Engineer: The target is the DUF1311 domain-containing protein from Parvularcula marina.

Target sequence: MKLIMCTAACMTASIPFTAMAQPAPEELVSLAAGELSEEKVETLSRCVALAQIDLAELEARAEERGGEVPPPISKARDTAEEVTAIWQQALEEKLKPAAEETGADEEISALKADTEAWAAEIDQPENRDEKIATRRDCATKVMQAISAVK

Starting minibinder: NLFIPLLAIAFIEAYIEMDKADDRIDEETEGMSEEERREARRRARRKIIEEFKDYLEELASVPGDEEKDSMKGLISFIAYSFLYAFEELDDDDD

Folding the sequences together gives this model.
């Protein structure tokens, strides 16, 4: 493995991802909550599900390769798991008041079931282009929400 | 900077897509020489990296064009460093 390429890849992946340790998790939750509405709750639920699918697929492909991933990808995985957990926490905090109401439990369960069914559908091989486009739209929407909060 | 955490998710996507492209190319090039197969893989990976770079530039432009311009060099450095790391792994196959 060439030293220059390995060093550049490690430095590139390590420096940006370690710098994200600056924001505390509650700051990220507050930023997301400032733009989150009921309409965006469905969107956030789907985006979390897509991120979880990607992380599971990365693990499956690493297992096929004998458990090895390049160190920059291993760092990206750790960061992606942390970000996904923060988004899931933000989703749960937005649903928390509704969960304390009668009838809201059914609506929350329906949202989760709808998200799971949608994720299973979009993960089919024939929907690959749509899955990629939706995942990228998720990142754009998150950036838009964050930009609006600042 | 919340753009940086979104890079991690984009990296995972690009890695998965290049690994899937290897599988597709291996299937499409069944019966071809090893040299032809390797070249087809590199061509597909480079196409994915160019699309990845374009996507990152679009994402960086959401807050405004000033952020896009300031991030452009970093995005290109990241994308091509990633491609080189992937090609180095491919050279170890054999």
């Amino acid at each position: 493995m060439k030293l220059i390429m390995c060093t550049a890849a490690c430095m590139t992946a390590s420096i940006p991802f370690t710098a994200m340790a600056q924001p505390a998790p509650e700051e990220l939750v507050s930023l997301a909550a400032g733009e989150l509405s009921e309409e965006k709750v469905e969107t956030l639920s789907r985006c979390v599900a897509l991120a979880q699918i990607d992380l599971a697929e990365l693990e499956a492909r690493a297992e096929e390769r004998g458990g090895e991933v390049p160190p920059p990808i291993s760092k990206a995985r750790d960061t992606a798991e942390e970000v996904t957990a923060i988004w899931q926490q933000a989703l749960e905090e937005k649903l928390k008041p509704a969960a304390e109401e009668t009838g809201a439990d059914e609506e929350i369960s329906a949202l989760k079931a709808d998200t799971e069914a949608w994720a299973a559908e979009i993960d089919q091989p024939e929907n690959r282009d749509e899955k990629i486009a939706t995942r990228r739209d998720c990142a754009t929407k998150v950036m838009q929400a964050i930009s609006a909060v600042k | 900077n919340l753009f940086i955490p979104l890079l991690a998710i984009a990296f995972i996507e690009a890695y998965i897509e290049m690994d899937k492209a290897d599988d597709r190319i291996d299937e499409e090039t069944e019966g071809m020489s090893e040299e032809e197969r390797r070249e087809a893989r590199r061509r597909a990976r480079r196409k994915i990296i160019e699309e990845f770079k374009d996507y990152l530039e679009e994402l960086a432009s959401v807050p405004g064009d000033e952020e896009k311009d300031s991030m452009k060099g970093l995005i290109s450095f990241i994308a091509y460093s990633f491609l080189y790391a992937f090609e180095e792994l491919d050279d170890d196959d054999d």

Analyst: Every structure and binding outcome here is a computed prediction, not a measurement.

Engineer: What happens with alanine 8 to isoleucine, phenylalanine 11 to leucine and aspartate 19 to glutamate, all in the binder's first helix?

Analyst: That mutant is predicted to bind worse than the start. Originally, Ala8 and Phe11 both rest against target Phe17 and Ala76, while Asp19 forms salt bridges with target Arg61 and Arg65. The mutant cannot be placed reliably, and no single mutation can be blamed.

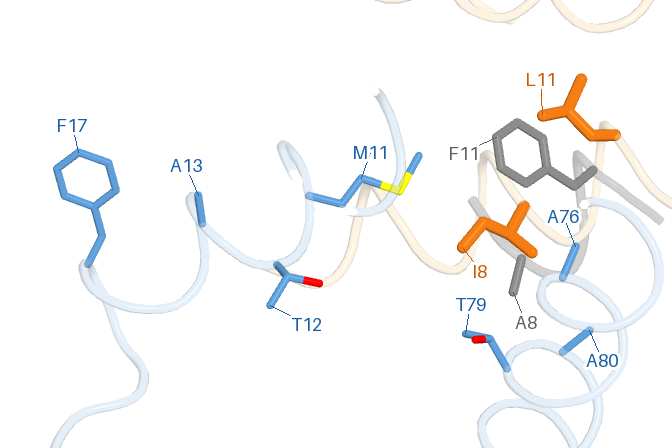
Alanine 8 to isoleucine and phenylalanine 11 to leucine, with old side chains gray, new ones orange and target residues, including Phe17 and Ala76, blue. Each close-up shows one of several predicted models, with close polar atoms joined by dashes; some don't hold up in repeat predictions, and the text doesn't count them.

Engineer: And isoleucine 78 to glutamine, in the third helix?

Analyst: It is predicted to be harmless, but no improvement. Ile78 has no steady partner, whereas glutamine reaches target Phe17. Other contacts come and go, with binder Leu59 and Val62 losing target Met143. The starting design remains the current lead.

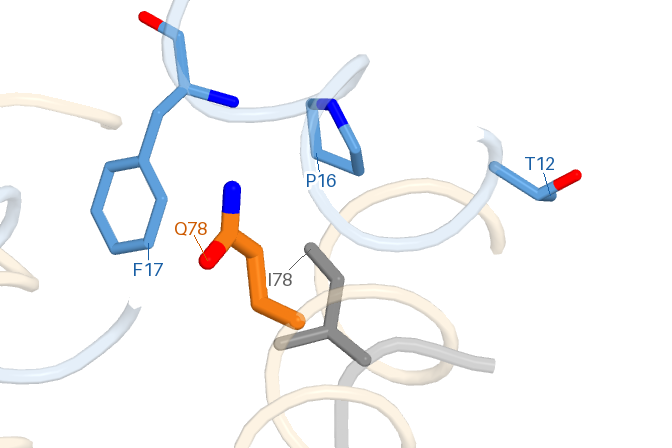
Isoleucine 78 to glutamine, beside target Thr12, Pro16 and Phe17.

Engineer: How about proline 5 to asparagine, alanine 8 to isoleucine and aspartate 19 to tryptophan?

Analyst: Together they are computed to be strongly unfavorable, leaving no dependable binding arrangement. Pro5 only grazes the target, but tryptophan cannot replace Asp19's salt bridges, and isoleucine may crowd Ala8's place against target Ala76 and Thr79. Either could contribute.

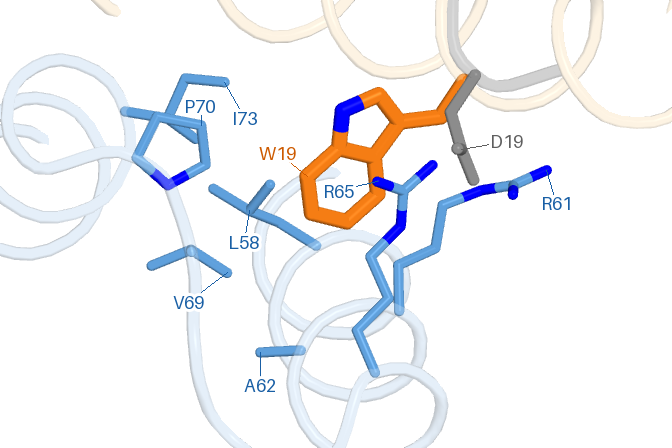
Aspartate 19 to tryptophan, with target Arg61 and Arg65.

Engineer: What about proline 5 to aspartate alone?

Analyst: Predicted binding is essentially unchanged, so it is not kept. Early in the first helix, proline brushes target Thr79 and Val83, while aspartate lies against target Phe17. Proline seems dispensable here.

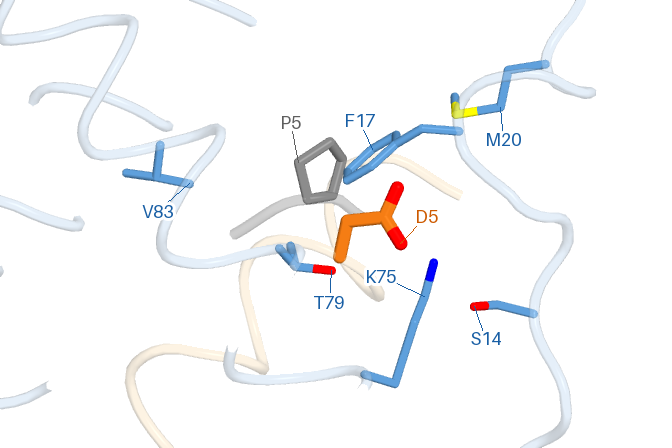
Proline 5 to aspartate, near target Phe17, Thr79 and Val83.

Engineer: And phenylalanine 11 to leucine by itself?

Analyst: That is computed to be neutral, and the current lead stands. Leucine keeps target Phe17 but loses Ala76, so a smaller hydrophobic side chain appears sufficient. This points suspicion toward the other two mutations in the first mutant.

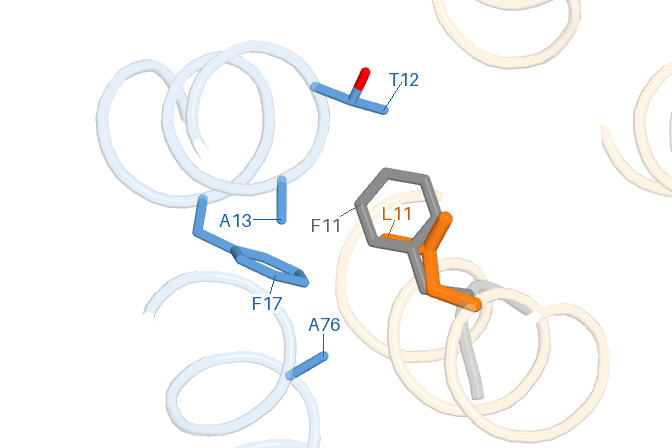
Phenylalanine 11 to leucine, with target Phe17 and Ala76.

Engineer: What does lysine 20 to glutamine do, further along that helix?

Analyst: The mutant is predicted to bind more weakly. Lys20 forms a salt bridge with target Glu57 and lies along Arg61, despite the target's positive Lys131 nearby. With glutamine, the binder's placement becomes uncertain, suggesting that a long, positive side chain is useful here.

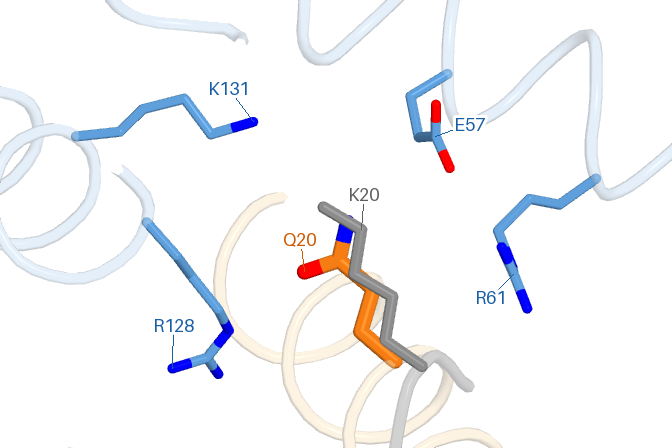
Lysine 20 to glutamine, among target Glu57, Arg61, Arg128 and Lys131.

Engineer: Take alanine 8 to methionine, glutamate 51 to proline and glutamate 88 to tyrosine.

Analyst: The combination is predicted to be harmful, with no trustworthy model of the complex. Binder Glu51 only skims target Arg136, and Glu88 has no consistent contact. Proline could disrupt the second helix, or methionine could be too large for Ala8's spot, but the effects cannot be separated.

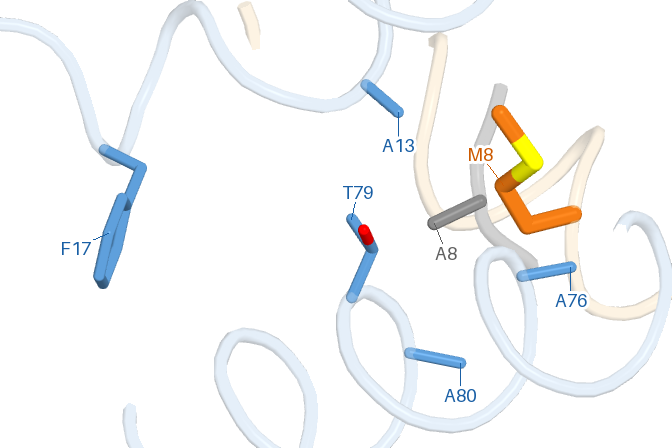
Alanine 8 to methionine, near target Phe17, Ala76 and Thr79.

Engineer: What of isoleucine 12 to tyrosine, leucine 59 to tryptophan and phenylalanine 82 to methionine?

Analyst: This mutant is predicted to bind far worse. It alters a hydrophobic contact on each helix: Ile12 against target Asp54, Leu58, Ala76 and Arg77, Leu59 against target Ala139 and Met143, and Phe82 against target Ile73. The new rings may not fit, though without a reliable structure that is conjecture.

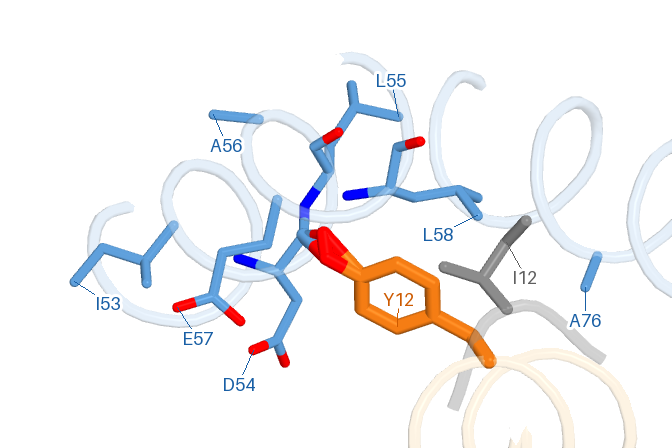
Isoleucine 12 to tyrosine, with target Asp54, Leu58 and Ala76.

Engineer: And isoleucine 9 to glutamate, in the first helix?

Analyst: It is predicted to be helpful, and this mutant becomes the current lead. Isoleucine touches target Ala80, Val83 and Trp87, while glutamate retains only Ala80. Elsewhere, binder Ala85 gains target Pro72, and binder Phe86 gains target Arg65. A negative charge might suit the target's nearby Arg135, but no salt bridge appears, and the local contacts do not explain the gain.

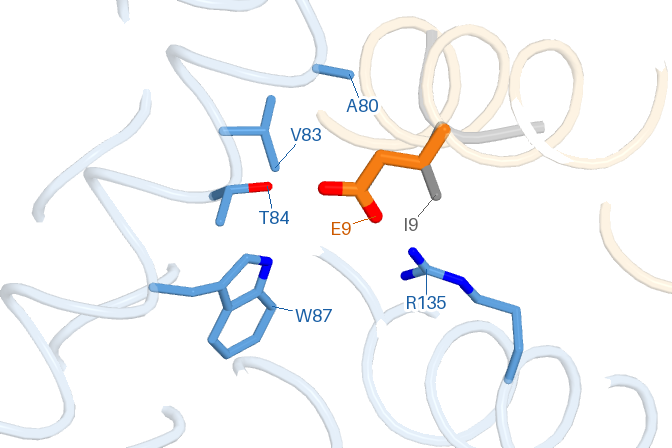
Isoleucine 9 to glutamate, near target Ala80, Val83, Trp87 and Arg135.

Engineer: With Glu9 in place, what about leucine 2 to arginine, in the opening loop?

Analyst: The mutant is predicted to bind more tightly, so Arg2 is carried forward too. Like leucine, arginine leans on target Ile146, but it adds hydrogen bonds to the backbone of target Ile146 and Val149. Its long stem and polar tip probably let it do both jobs. Neighboring binder Phe3 also gains target Ile146 and Ser147.

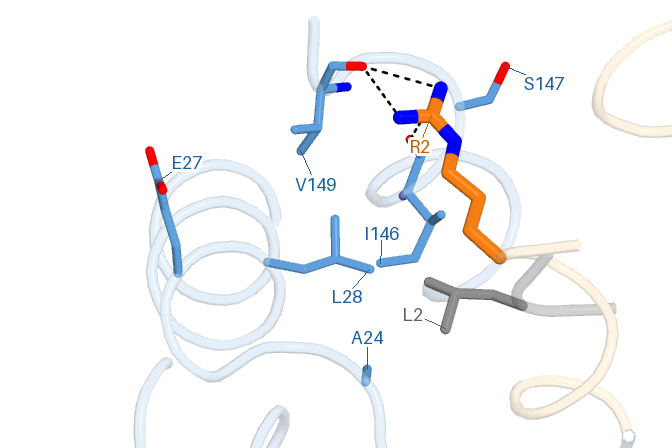
Leucine 2 to arginine, with target Ile146, Ser147 and Val149.

Engineer: How does glutamate 13 to leucine fare?

Analyst: It is computed to be highly unfavorable. From the first helix, Glu13 forms salt bridges with target Arg135 and Arg136. Leucine touches target Asp54 and Arg135 but cannot pair with a charge, and the binder shifts, losing Arg2's hydrogen bond to target Val149. Hydrophobic contact seems a poor substitute here.

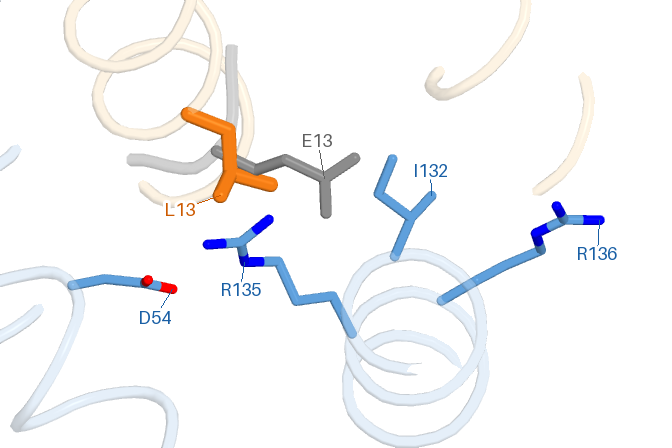
Glutamate 13 to leucine, beside target Asp54, Arg135 and Arg136.

Engineer: And glutamate 17 to aspartate, one turn along?

Analyst: Binding is predicted to be much weaker. Both side chains form a salt bridge with target Arg128, but the binder moves, separating its Asp22 from target Arg65 and its Leu59 from target Met143. Aspartate is one carbon shorter, so keeping that bridge may pull the rest out of position.

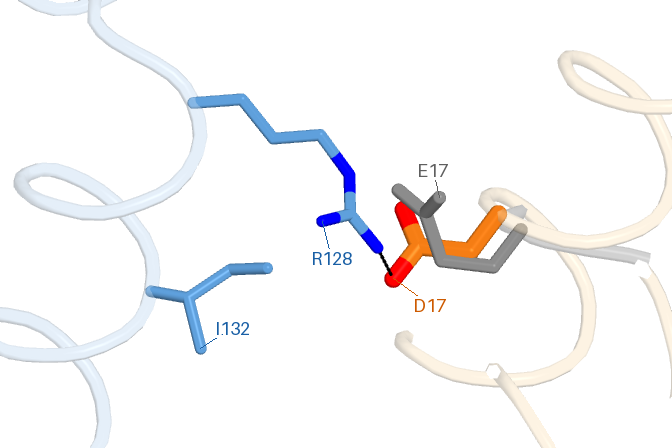
Glutamate 17 to aspartate, with target Arg128 and Ile132.

Engineer: What about leucine 89 to phenylalanine, in the third helix?

Analyst: It is predicted to be harmless, without displacing the current lead. The ring keeps leucine's contacts with target Arg65 and Pro70 and adds Glu68 and Val69. However, binder Leu6 loses target Val142 and Met143, so gains and losses may cancel.

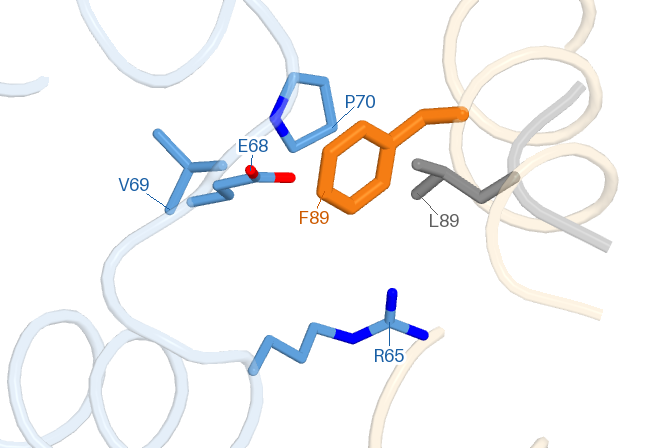
Leucine 89 to phenylalanine, beside target Arg65, Glu68, Val69 and Pro70.

Engineer: And leucine 6 to tryptophan, in the first helix?

Analyst: That mutant is predicted to bind worse. Leu6 nestles among the target's hydrophobic Val142, Met143 and Ile146. Tryptophan instead meets Ala139, Thr140 and Met143, and the binder repositions, with its Arg2 and Phe3 losing contacts. The ring is probably too bulky for leucine's site.

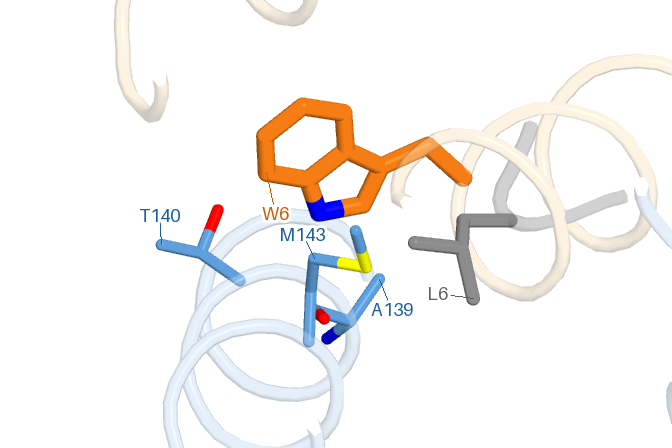
Leucine 6 to tryptophan, with the old binder overlaid on the new pose beside target Ala139, Thr140 and Met143.

Engineer: What comes of isoleucine 12 to valine, lysine 20 to arginine and glutamate 88 to histidine?

Analyst: The trio is predicted to bind better, and all three join the current lead. Val12 keeps target Asp54 and Leu58 but releases Ala76. Arg20 lacks lysine's salt bridge to target Glu57 and lies against target Arg61 and Arg128; flat arginine tips can stack despite their like charges. In the third helix, His88 touches target Met5, where Glu88 in the preceding lead touches Cys10. Binder Ile16, Phe82 and Phe86 also gain contacts. No mutation can be credited individually.

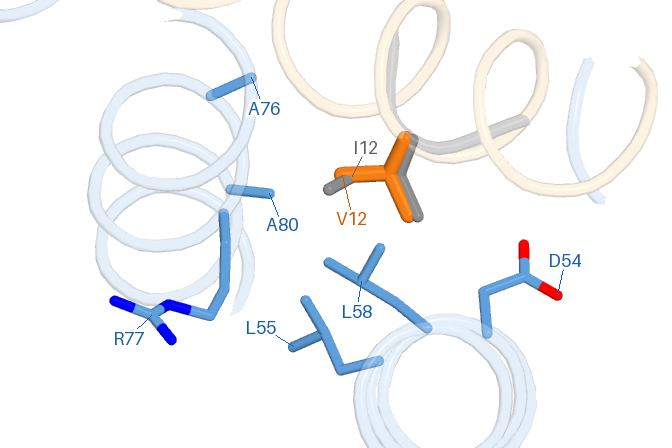
Isoleucine 12 to valine, with target Asp54, Leu58 and Ala76.

Engineer: And valine 62 to alanine, in the second helix?

Analyst: It is predicted to be harmful, so valine stays. Val62 sits against target Met143 and Gln144, which alanine scarcely reaches, and some third-helix contacts also disappear. Valine's extra methyl groups probably help cover this patch.

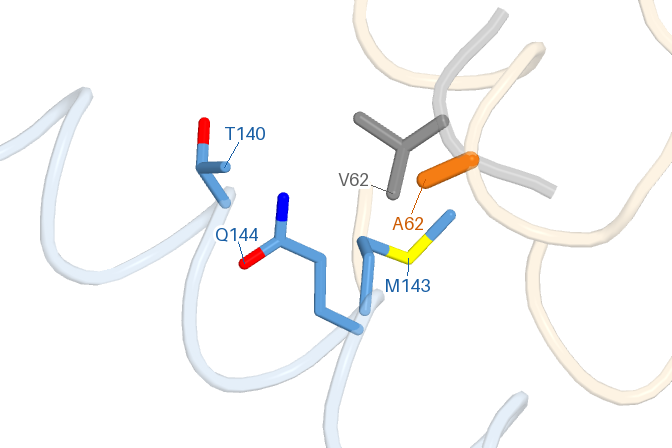
Valine 62 to alanine, near target Thr140, Met143 and Gln144.

Engineer: Which design is best overall?

Analyst: The one combining leucine 2 to arginine, isoleucine 9 to glutamate, isoleucine 12 to valine, lysine 20 to arginine and glutamate 88 to histidine. It is predicted to bind far better than the start, with a confidently modeled interface.

Final sequence: NRFIPLLAEAFVEAYIEMDRADDRIDEETEGMSEEERREARRRARRKIIEEFKDYLEELASVPGDEEKDSMKGLISFIAYSFLYAFEHLDDDDD

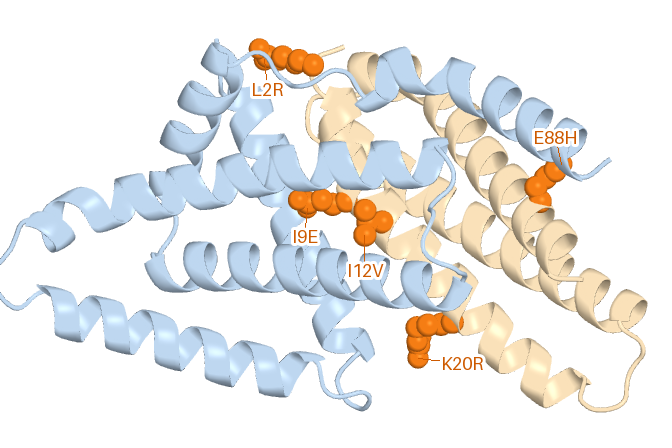
The whole final complex, with the target pale blue, the binder pale orange and side chains that differ from the start as orange spheres.

Engineer: What does this target want from a binder?

Analyst: The predictions favor a first helix that presents acidic side chains to the target's arginines. Binder Glu13 pairs with Arg135 and Arg136, and binder Glu17 with Arg128, where length appears to matter as well as charge. Binder Asp19, Asp22 and Asp23 meet target Arg61 or Arg65, though none is tested alone. Glutamate is also preferred over isoleucine at binder position 9, for unclear reasons.

They also favor well-sized hydrophobic residues: binder Phe3, Leu6, Leu59 and Val62 around target Met143, and binder Val12, Tyr15 and Ile16 against target Leu58. At the edge, binder Arg2 adds hydrogen bonds to the target backbone. Val12, Arg20 and His88 are supported only as a set, while binder positions 5, 11, 78 and 89 tolerate the single mutations tried.

In the binder, the predictions argue against removing the charge at 13 or 20, shortening 17 or 62, and placing tryptophan at 6. Bulkier residues at 8, 12, 19 and 59 also look risky, though that evidence comes only from combined mutations.